# Designing a minibinder against a Bacteroides NTF2 family protein

The target is a nuclear transport factor 2 family protein from Bacteroides, possibly a single domain of it. Its site mixes greasy side chains with polar loops, which poses a chemical problem: covering nonpolar surface pays, but stripping water from polar groups costs. All structures and effects on binding here are computed, and none is measured.

Target sequence: MKKILIPFLLIAFLFCGCQKKTTPTEMAGAKKSISEMLDRSFQAFMDKKLDSISVLLADSGLFCGTDPGELWNKKAICDEYAKVFADTSIKSQMPKPDKREILVQKDGKSAIVIEQLKGLSFCPNVPLRWVYYVVKEKEGWKINFSSIALIPYNKDLPMINKAVEQQK

Starting binder, 88 residues: MTFLEEVQRESGGSGGFNVLFFEPPPEVQDAIRRAIRSIPRETRHALDLDELAREIVRRLRAAGHRPSRMVILLAAAMAAREVADERR

This is the structural model for those sequences.
């Protein structure tokens, strides 16, 4: 009886791959590949290498900045990068994320990513959060959606609102 | 239209690029600080942010600089912080 059961377990294991289930090993591999892609994106931004950023953006992607008017398609965000990277009177800066969470979807071909950073420049005390939706394409993982936002501590919100009112 | 709104809109009409991910090199920062501090303290505390940014740009240009859109926005942010710190 054990000998017959072993062949059935081997067949069932092979069919799990055919039924499009993503194994724990494949999930871990996807997380690693996504992390490596995001690390390349970070380094390309620090080095002002626009072509190295552009190849990591999905052609149909939507990319959001911190300002309400900053909703860009791929061409628009790349045009902004081109202008800013050509400006030799400024340097790129971005701290490495101090938190990265990757939620690979059940098909193993898309993921939601959360990154958190310390505040930058004139807002060092207000942390930031990236949200990404990444998709696996023929050439590798690409960013299909991204959004960066300031995430103030709840205790600071009344003072932030007061400061905005005073700028009237 | 305010001066800073106009500066932000030069990036294609949907808003400006986010200044949070850029900084001036040390020599440009020093020029900005000199421009800020050349405005009398009473004057820079009385100006609103838009007026203050205009005055800083005028002084940078008088000193021979040609600040970019991004440098103007960074200078305004630096000035706002300096004024806030002085009020303590």
């Amino acid at each position: 009886m054990k000998k017959i059961l072993i062949p059935f377990l081997l067949i069932a294991f092979l069919f799990c791959g055919c039924q499009k289930k993503t194994t724990p090993t494949e999930m871990a591999g996807a997380k690693k590949s996504i992390s490596e892609m995001l690390d390349r994106s970070f380094q390309a931004f620090m080095d002002k290498k626009l072509d190295s950023i552009s190849v990591l953006l999905a052609d149909s992607g939507l990319f959001c900045g911190t300002d309400p008017g900053e909703l860009w398609n791929k061409k628009a965000i790349c045009d902004e990068y081109a202008k800013v990277f050509a400006d030799t009177s400024i340097k790129s800066q971005m701290p490495k994320p101090d938190k990265r969470e990757i939620l690979v979807q059940k098909d193993g071909k898309s993921a939601i990513v959360i990154e958190q950073l310390k505040g930058l420049s004139f807002c060092p005390n207000v942390p930031l959060r990236w949200v990404y939706y990444v998709v696996k394409e023929k050439e590798g993982w690409k960013i299909n959606f991204s959004s960066i936002a300031l995430i103030p501590y709840n205790k600071d919100l009344p003072m932030i609102n007061k400061a905005v009112e005073q700028q009237k | 239209m305010t001066f800073l709104e106009e500066v932000q809109r030069e990036s294609g009409g949907s808003g400006g690029f986010n200044v949070l991910f850029f900084e001036p090199p040390p020599e440009v920062q020093d020029a900005i600080r000199r421009a800020i501090r050349s405005i009398p303290r009473e004057t820079r505390h009385a100006l609103d942010l838009d007026e203050l940014a205009r005055e800083i740009v005028r002084r940078l240009r008088a000193a021979g600089h040609r600040p970019s859109r991004m440098v103007i926005l960074l200078a305004a942010a630096m000035a706002a912080r300096e004024v806030a710190d002085e009020r303590r």

The starting binder has no reliably modelled placement on the target and is the first running best. Mutations always refer to the binder.

## 1. Variant R41E

Problem: What does R41E, a charge reversal in helix 3, do?

Solution: Predicted affinity is about unchanged. Neither version settles convincingly on the target, so there are no contacts to interpret. The starting design stays.

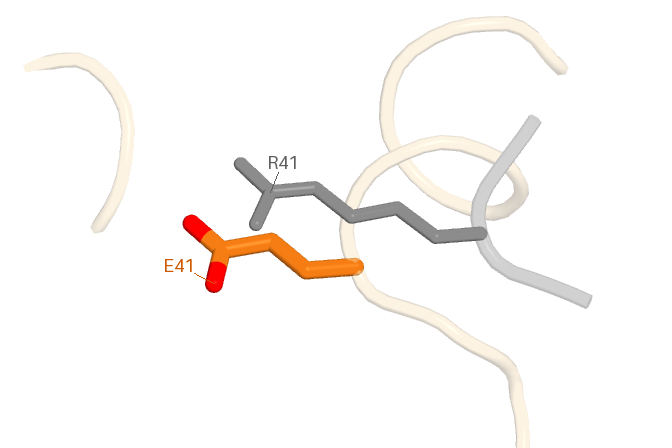
R41E, with no target residue near enough to draw; close-ups show old side chains in gray, new ones in orange and target residues in blue. Here and below, any dashes link polar atoms that lie close in one sampled model; the text follows the consensus of the predictions, so the two can differ.

## 2. Variant F17S

Problem: What follows from F17S, which swaps a loop's aromatic ring for a hydroxyl?

Solution: Predicted binding stays level. The model now places S17 against target G65 and T66, with a backbone hydrogen bond to target E70, but this brings no clear advantage. The mutation is dropped.

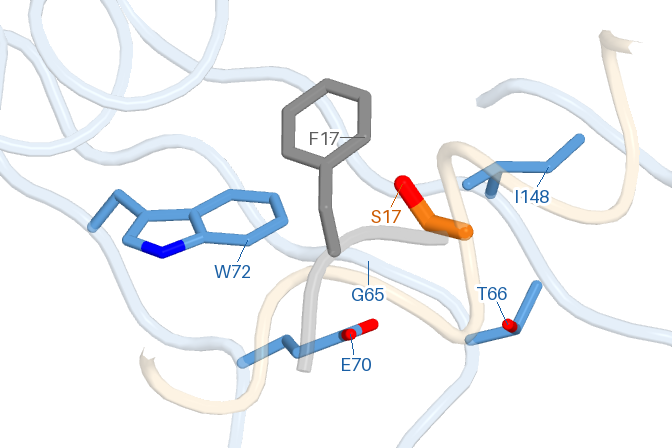
F17S near target G65, T66 and E70, with the old binder laid onto the new pose.

## 3. Variant N18D, P25K

Problem: How do the loop mutations N18D and P25K fare together?

Solution: The pair is predicted to strengthen binding greatly and becomes the running best. The binder now has a defined placement. K25 lies along target T88, S89 and I90, hydrogen-bonding to the T88 backbone and pairing its own backbone with that of S89. D18 makes no lasting contact. Removing proline frees a backbone NH, a plausible cause, though this variant cannot separate the mutations.

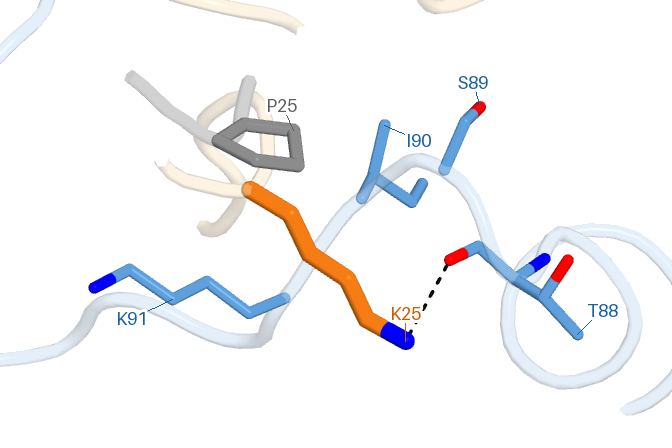
P25K beside target T88, S89, I90 and K91.

## 4. Variant K25V

Problem: What happens when K25V puts a short, branched side chain in this loop?

Solution: Predicted affinity rises, and V25 is carried forward. The contacts with target T88 go, but the backbone bond to S89 and packing against S89 and I90 remain. Binder L74 also reaches target I90. Valine favors an extended backbone and is nonpolar, so it probably suits both the pairing and the neighboring isoleucine.

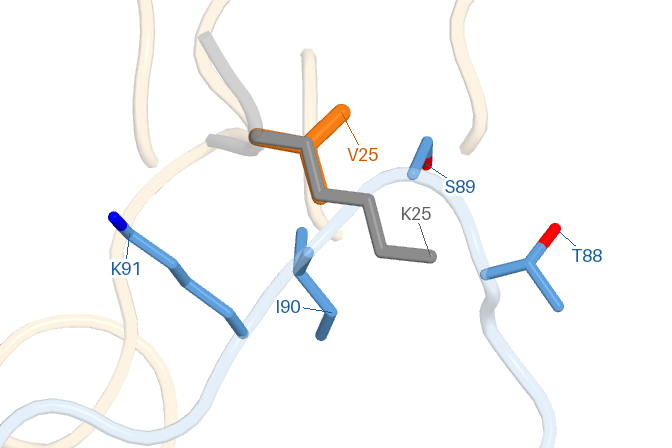
K25V beside target T88, S89, I90 and K91.

## 5. Variant L20F, M70L

Problem: What is the effect of L20F in a loop plus M70L in helix 5?

Solution: This variant is expected to be a weaker binder and is dropped. L20 touches target T66, while F20 also reaches L120, F122, C123, L128 and L150. L70 keeps target I90 but loses methionine's contact with V84. More contact evidently guarantees nothing, and neither mutation can be blamed alone.

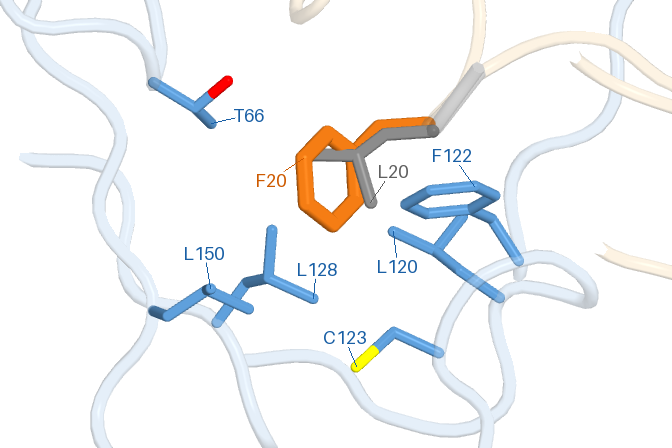
L20F among target T66, L120, F122, C123, L128 and L150.

## 6. Variant M70I

Problem: How does M70I, another nonpolar exchange in helix 5, compare?

Solution: Predicted affinity holds steady, so M70 stays. Isoleucine covers target V84 and I90 as methionine does, which suggests that either serves this patch. Elsewhere, binder F21 gains target W130 and binder L74 loses target I90.

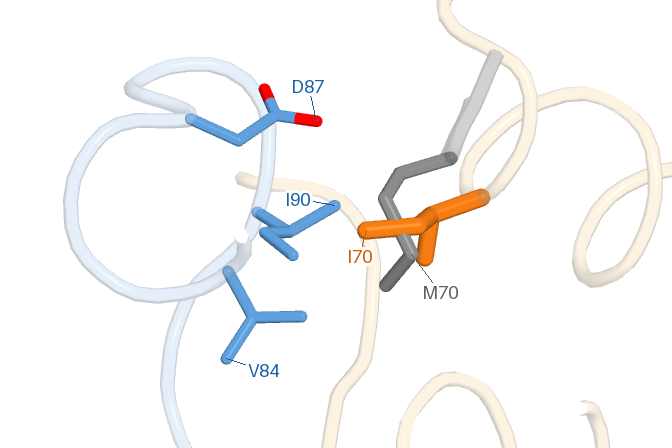
M70I near target V84, D87 and I90.

## 7. Variant F22I

Problem: What does F22I, in strand 1, do?

Solution: It is predicted to weaken binding and is discarded. F22 nestles among target F45, V84, F85, I90 and S92, whereas I22 reaches only I90. Binder E23 also loses its hydrogen bond to target S121. Isoleucine is greasy but apparently lacks the ring's reach and shape.

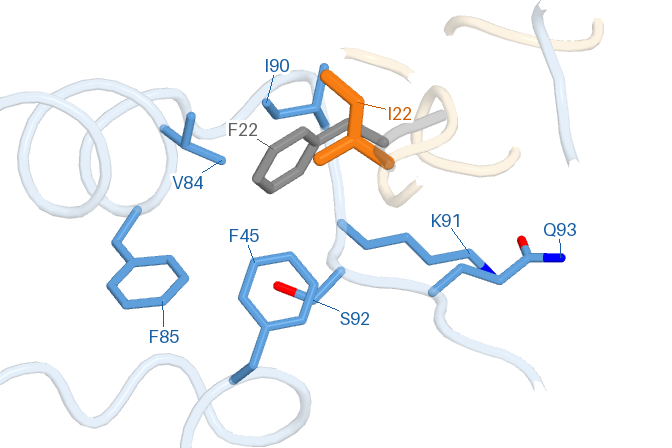
F22I among target F45, V84, F85, I90 and S92.

## 8. Variant V25P, H65R

Problem: What comes of combining V25P and H65R, both in loops?

Solution: Predicted affinity falls sharply, and neither is kept. P25 still touches target S89 but loses the backbone bond to it and the contact with I90. Position 65 has no persistent contact before or after. Proline's missing NH is the likelier cause, consistent with variant 3, though H65R is not tested alone.

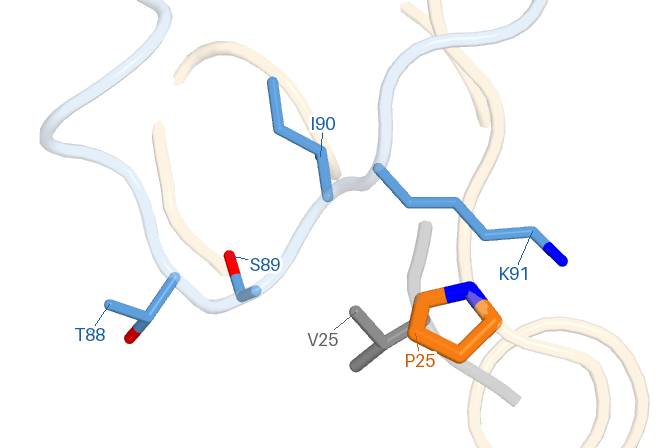
V25P beside target T88, S89, I90 and K91.

## 9. Variant A77N

Problem: What happens when A77N adds an amide to helix 5?

Solution: The variant is expected to be a stronger binder and becomes the running best. N77 keeps alanine's contact with target F122 and adds a hydrogen bond to that residue's backbone. The gain plausibly comes from giving a polar backbone group a partner. Binder F21 and L74 shift contacts as in variant 6, where that brought no net benefit.

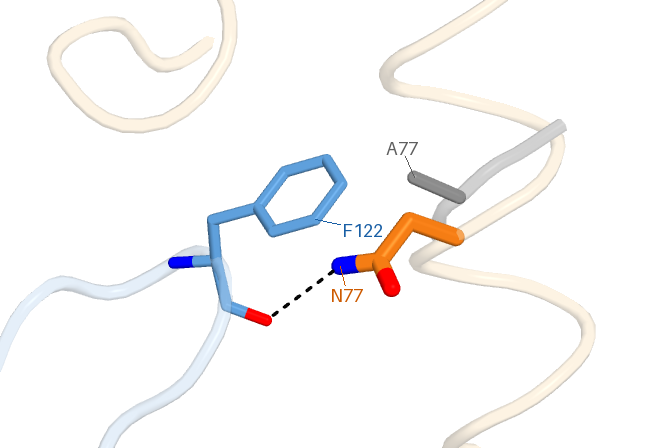
A77N beside target F122.

## 10. Variant F22A

Problem: How does the design respond when F22A trims the strand residue to a methyl group?

Solution: Predicted affinity falls, so F22 stays. A22 retains only target I90, giving up F45, V84, F85, K91 and S92 and presumably leaving the pocket underfilled. Elsewhere, binder S14 gains a hydrogen bond to target E70, but binder D18 nears the like-charged target E80 and binder F21 loses target L128.

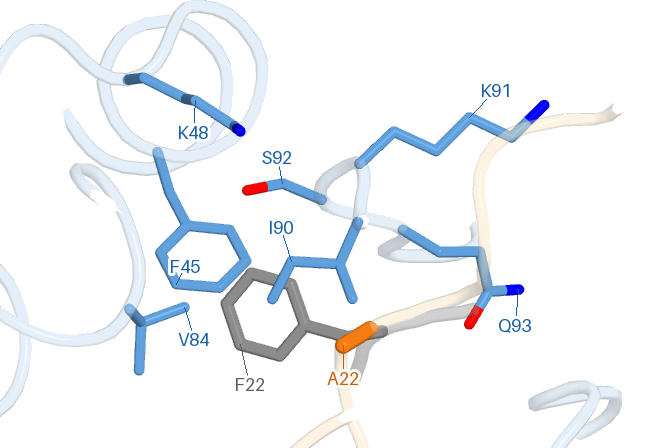
F22A near target F45, V84, I90, K91 and S92.

## 11. Variant F21N

Problem: What does F21N, making the adjacent loop residue polar, do?

Solution: A weaker binder is expected, and F21 is retained. N21 preserves the backbone bond with target Q93 and contact with F45 and M94, but loses L120, L128, W130 and I148. A small amide seems a poor substitute for a ring in this hydrophobic cluster.

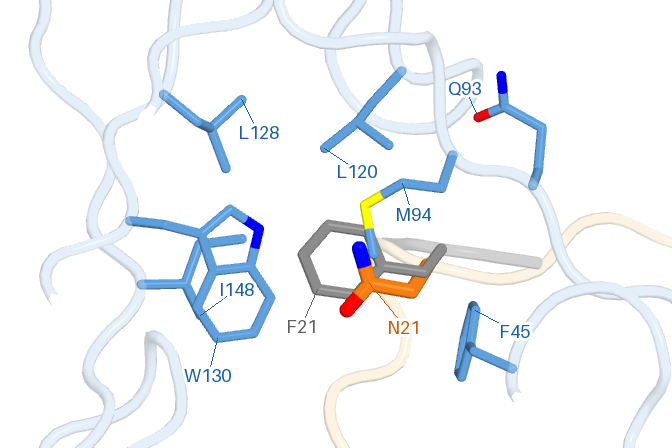
F21N among target F45, M94, L120, L128, W130 and I148.

## 12. Variant L20T, F22L

Problem: How do L20T in the loop and F22L in strand 1 fare together?

Solution: They are predicted to weaken binding greatly and are dropped. T20 keeps target F122 and trades T66 for C123. L22 holds only target V84 from the pocket that phenylalanine fills. That loss echoes variants 7 and 10, but L20T may contribute too.

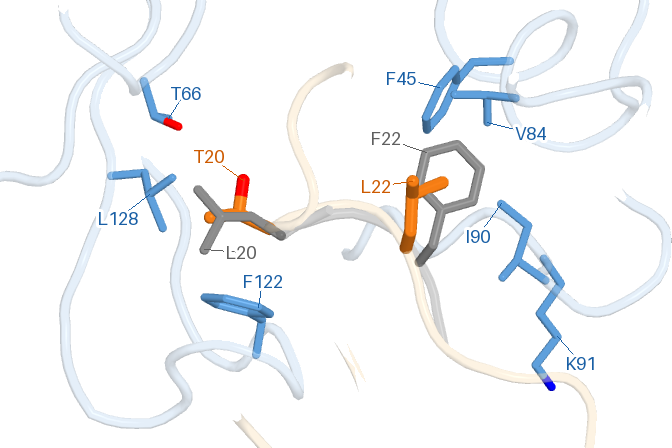
L20T and F22L near target F45, T66, V84, I90 and F122.

## 13. Variant D18N

Problem: What results from D18N, which restores the original loop residue?

Solution: Predicted affinity hardly moves, and D18 stays. D18 only grazes target I148, and N18 merely brushes G65, T66, E70 and I148. The charge seems unimportant, pointing to P25K as the main contributor in variant 3.

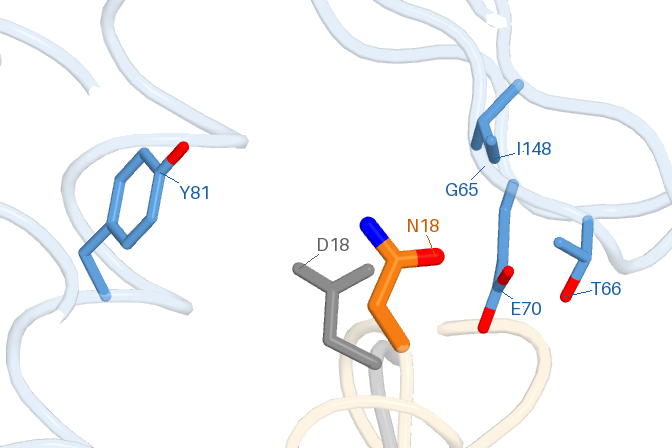
D18N near target G65, T66, E70 and I148.

## 14. Variant P24D, N77A

Problem: What is the effect of P24D in strand 1 with N77A in helix 5?

Solution: Predicted affinity falls steeply, and both are discarded. The binder no longer has a reliable placement. N77A removes the amide that bonds to target F122, yet variant 4 docks with A77 and differs from this one only at position 24, implicating P24D. P24 just skims target S89, I90 and K91, so its role may be to shape the backbone.

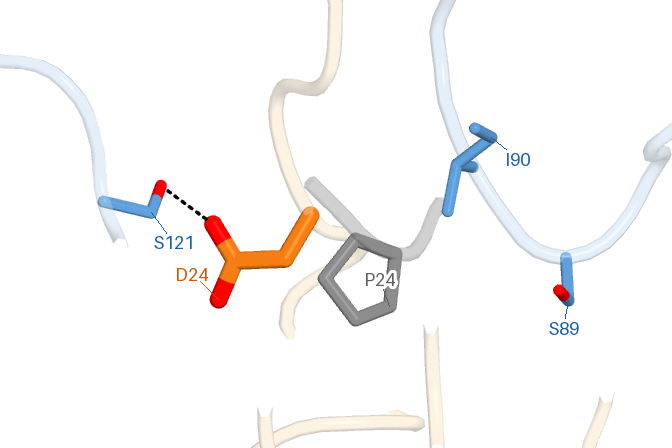
P24D near target S89, I90 and S121.

## 15. Variant D18G

Problem: What happens when D18G removes this loop side chain entirely?

Solution: Predicted binding is much the same, so the running best stands. The faint contact with target I148 disappears, while binder Q8 gains a hydrogen bond to target D67 and binder M70 touches target V84. Position 18 again appears tolerant.

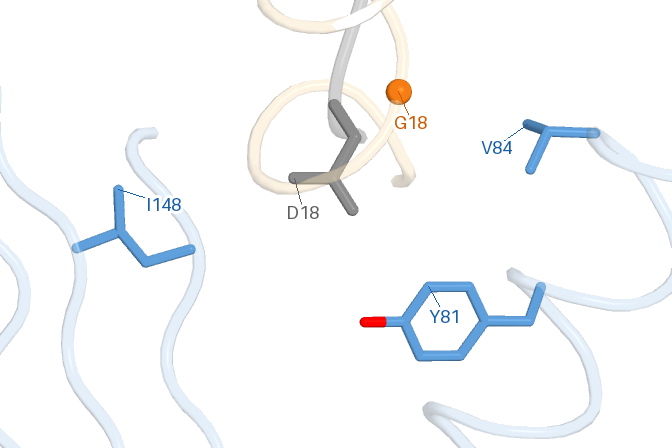
D18G near target Y81, V84 and I148.

## 16. Variant F22W, V28N

Problem: What comes of F22W in strand 1 plus V28N in helix 2?

Solution: The pair is predicted to weaken binding and is not kept. W22 retains phenylalanine's contacts and adds target K48. N28 replaces valine's packing against target S89 with a hydrogen bond to its backbone, and binder S68 also bonds to S89. These contacts do not explain the loss, and either mutation could be responsible.

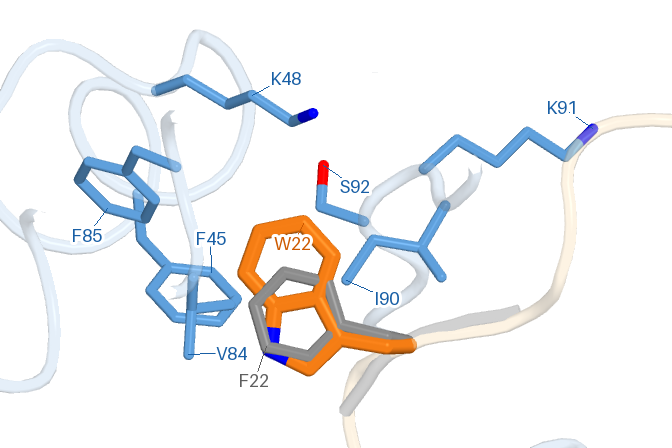
F22W among target F45, K48, V84, F85, I90 and S92.

## 17. Variant P26W

Problem: How does P26W, in helix 2, affect the design?

Solution: This variant is expected to be a far weaker binder and is dropped. Neither residue holds a stable target contact, though binder F21 loses target L128. The contacts hardly explain so large a drop; proline may help position the helix and the segment before it.

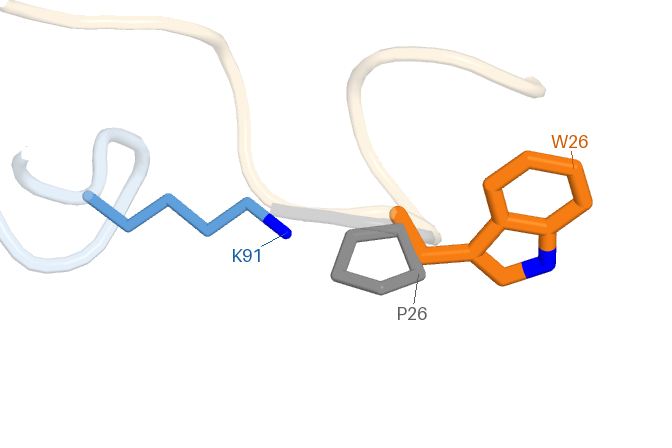
P26W near target K91.

## The best design

Variant 9 is the best overall, carrying N18D, P25V and A77N relative to the start. It is expected to be a far stronger binder than the starting design, and its interface is modelled with confidence.

Final sequence: MTFLEEVQRESGGSGGFDVLFFEPVPEVQDAIRRAIRSIPRETRHALDLDELAREIVRRLRAAGHRPSRMVILLAANMAAREVADERR

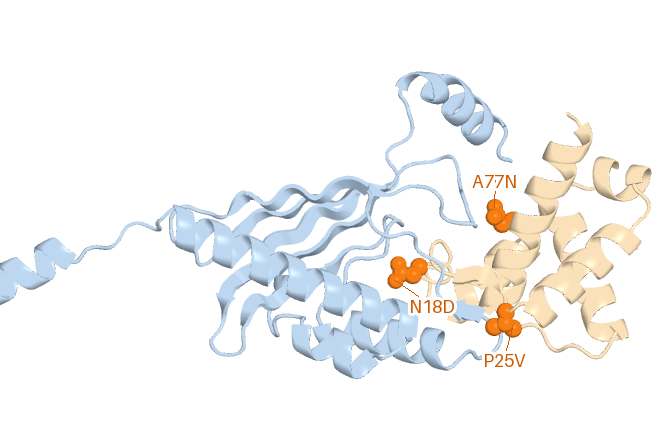
The final complex, with the target pale blue, the binder pale orange and side chains that differ from the start as orange spheres.

## What this target wants

The predictions favor two adjacent phenylalanines on the binder: F21 against target M94, L120, L128, W130 and I148, and F22 against target V84, F85 and I90, with both touching F45. They also favor backbone pairing, which links binder F21, E23 and V25 to target Q93, K91 and S89, respectively. E23 adds a salt bridge to K91.

Valine is the best residue tried at binder position 25, and asparagine at 77 supplies a hydrogen bond to the target F122 backbone. Position 70 accepts methionine or isoleucine, while 18 tolerates aspartate, asparagine or glycine.

The predictions disfavor shrinking either phenylalanine, placing proline at 25, and replacing the prolines at 24 and 26 with aspartate and tryptophan, respectively, even though those prolines make little or no contact with the target.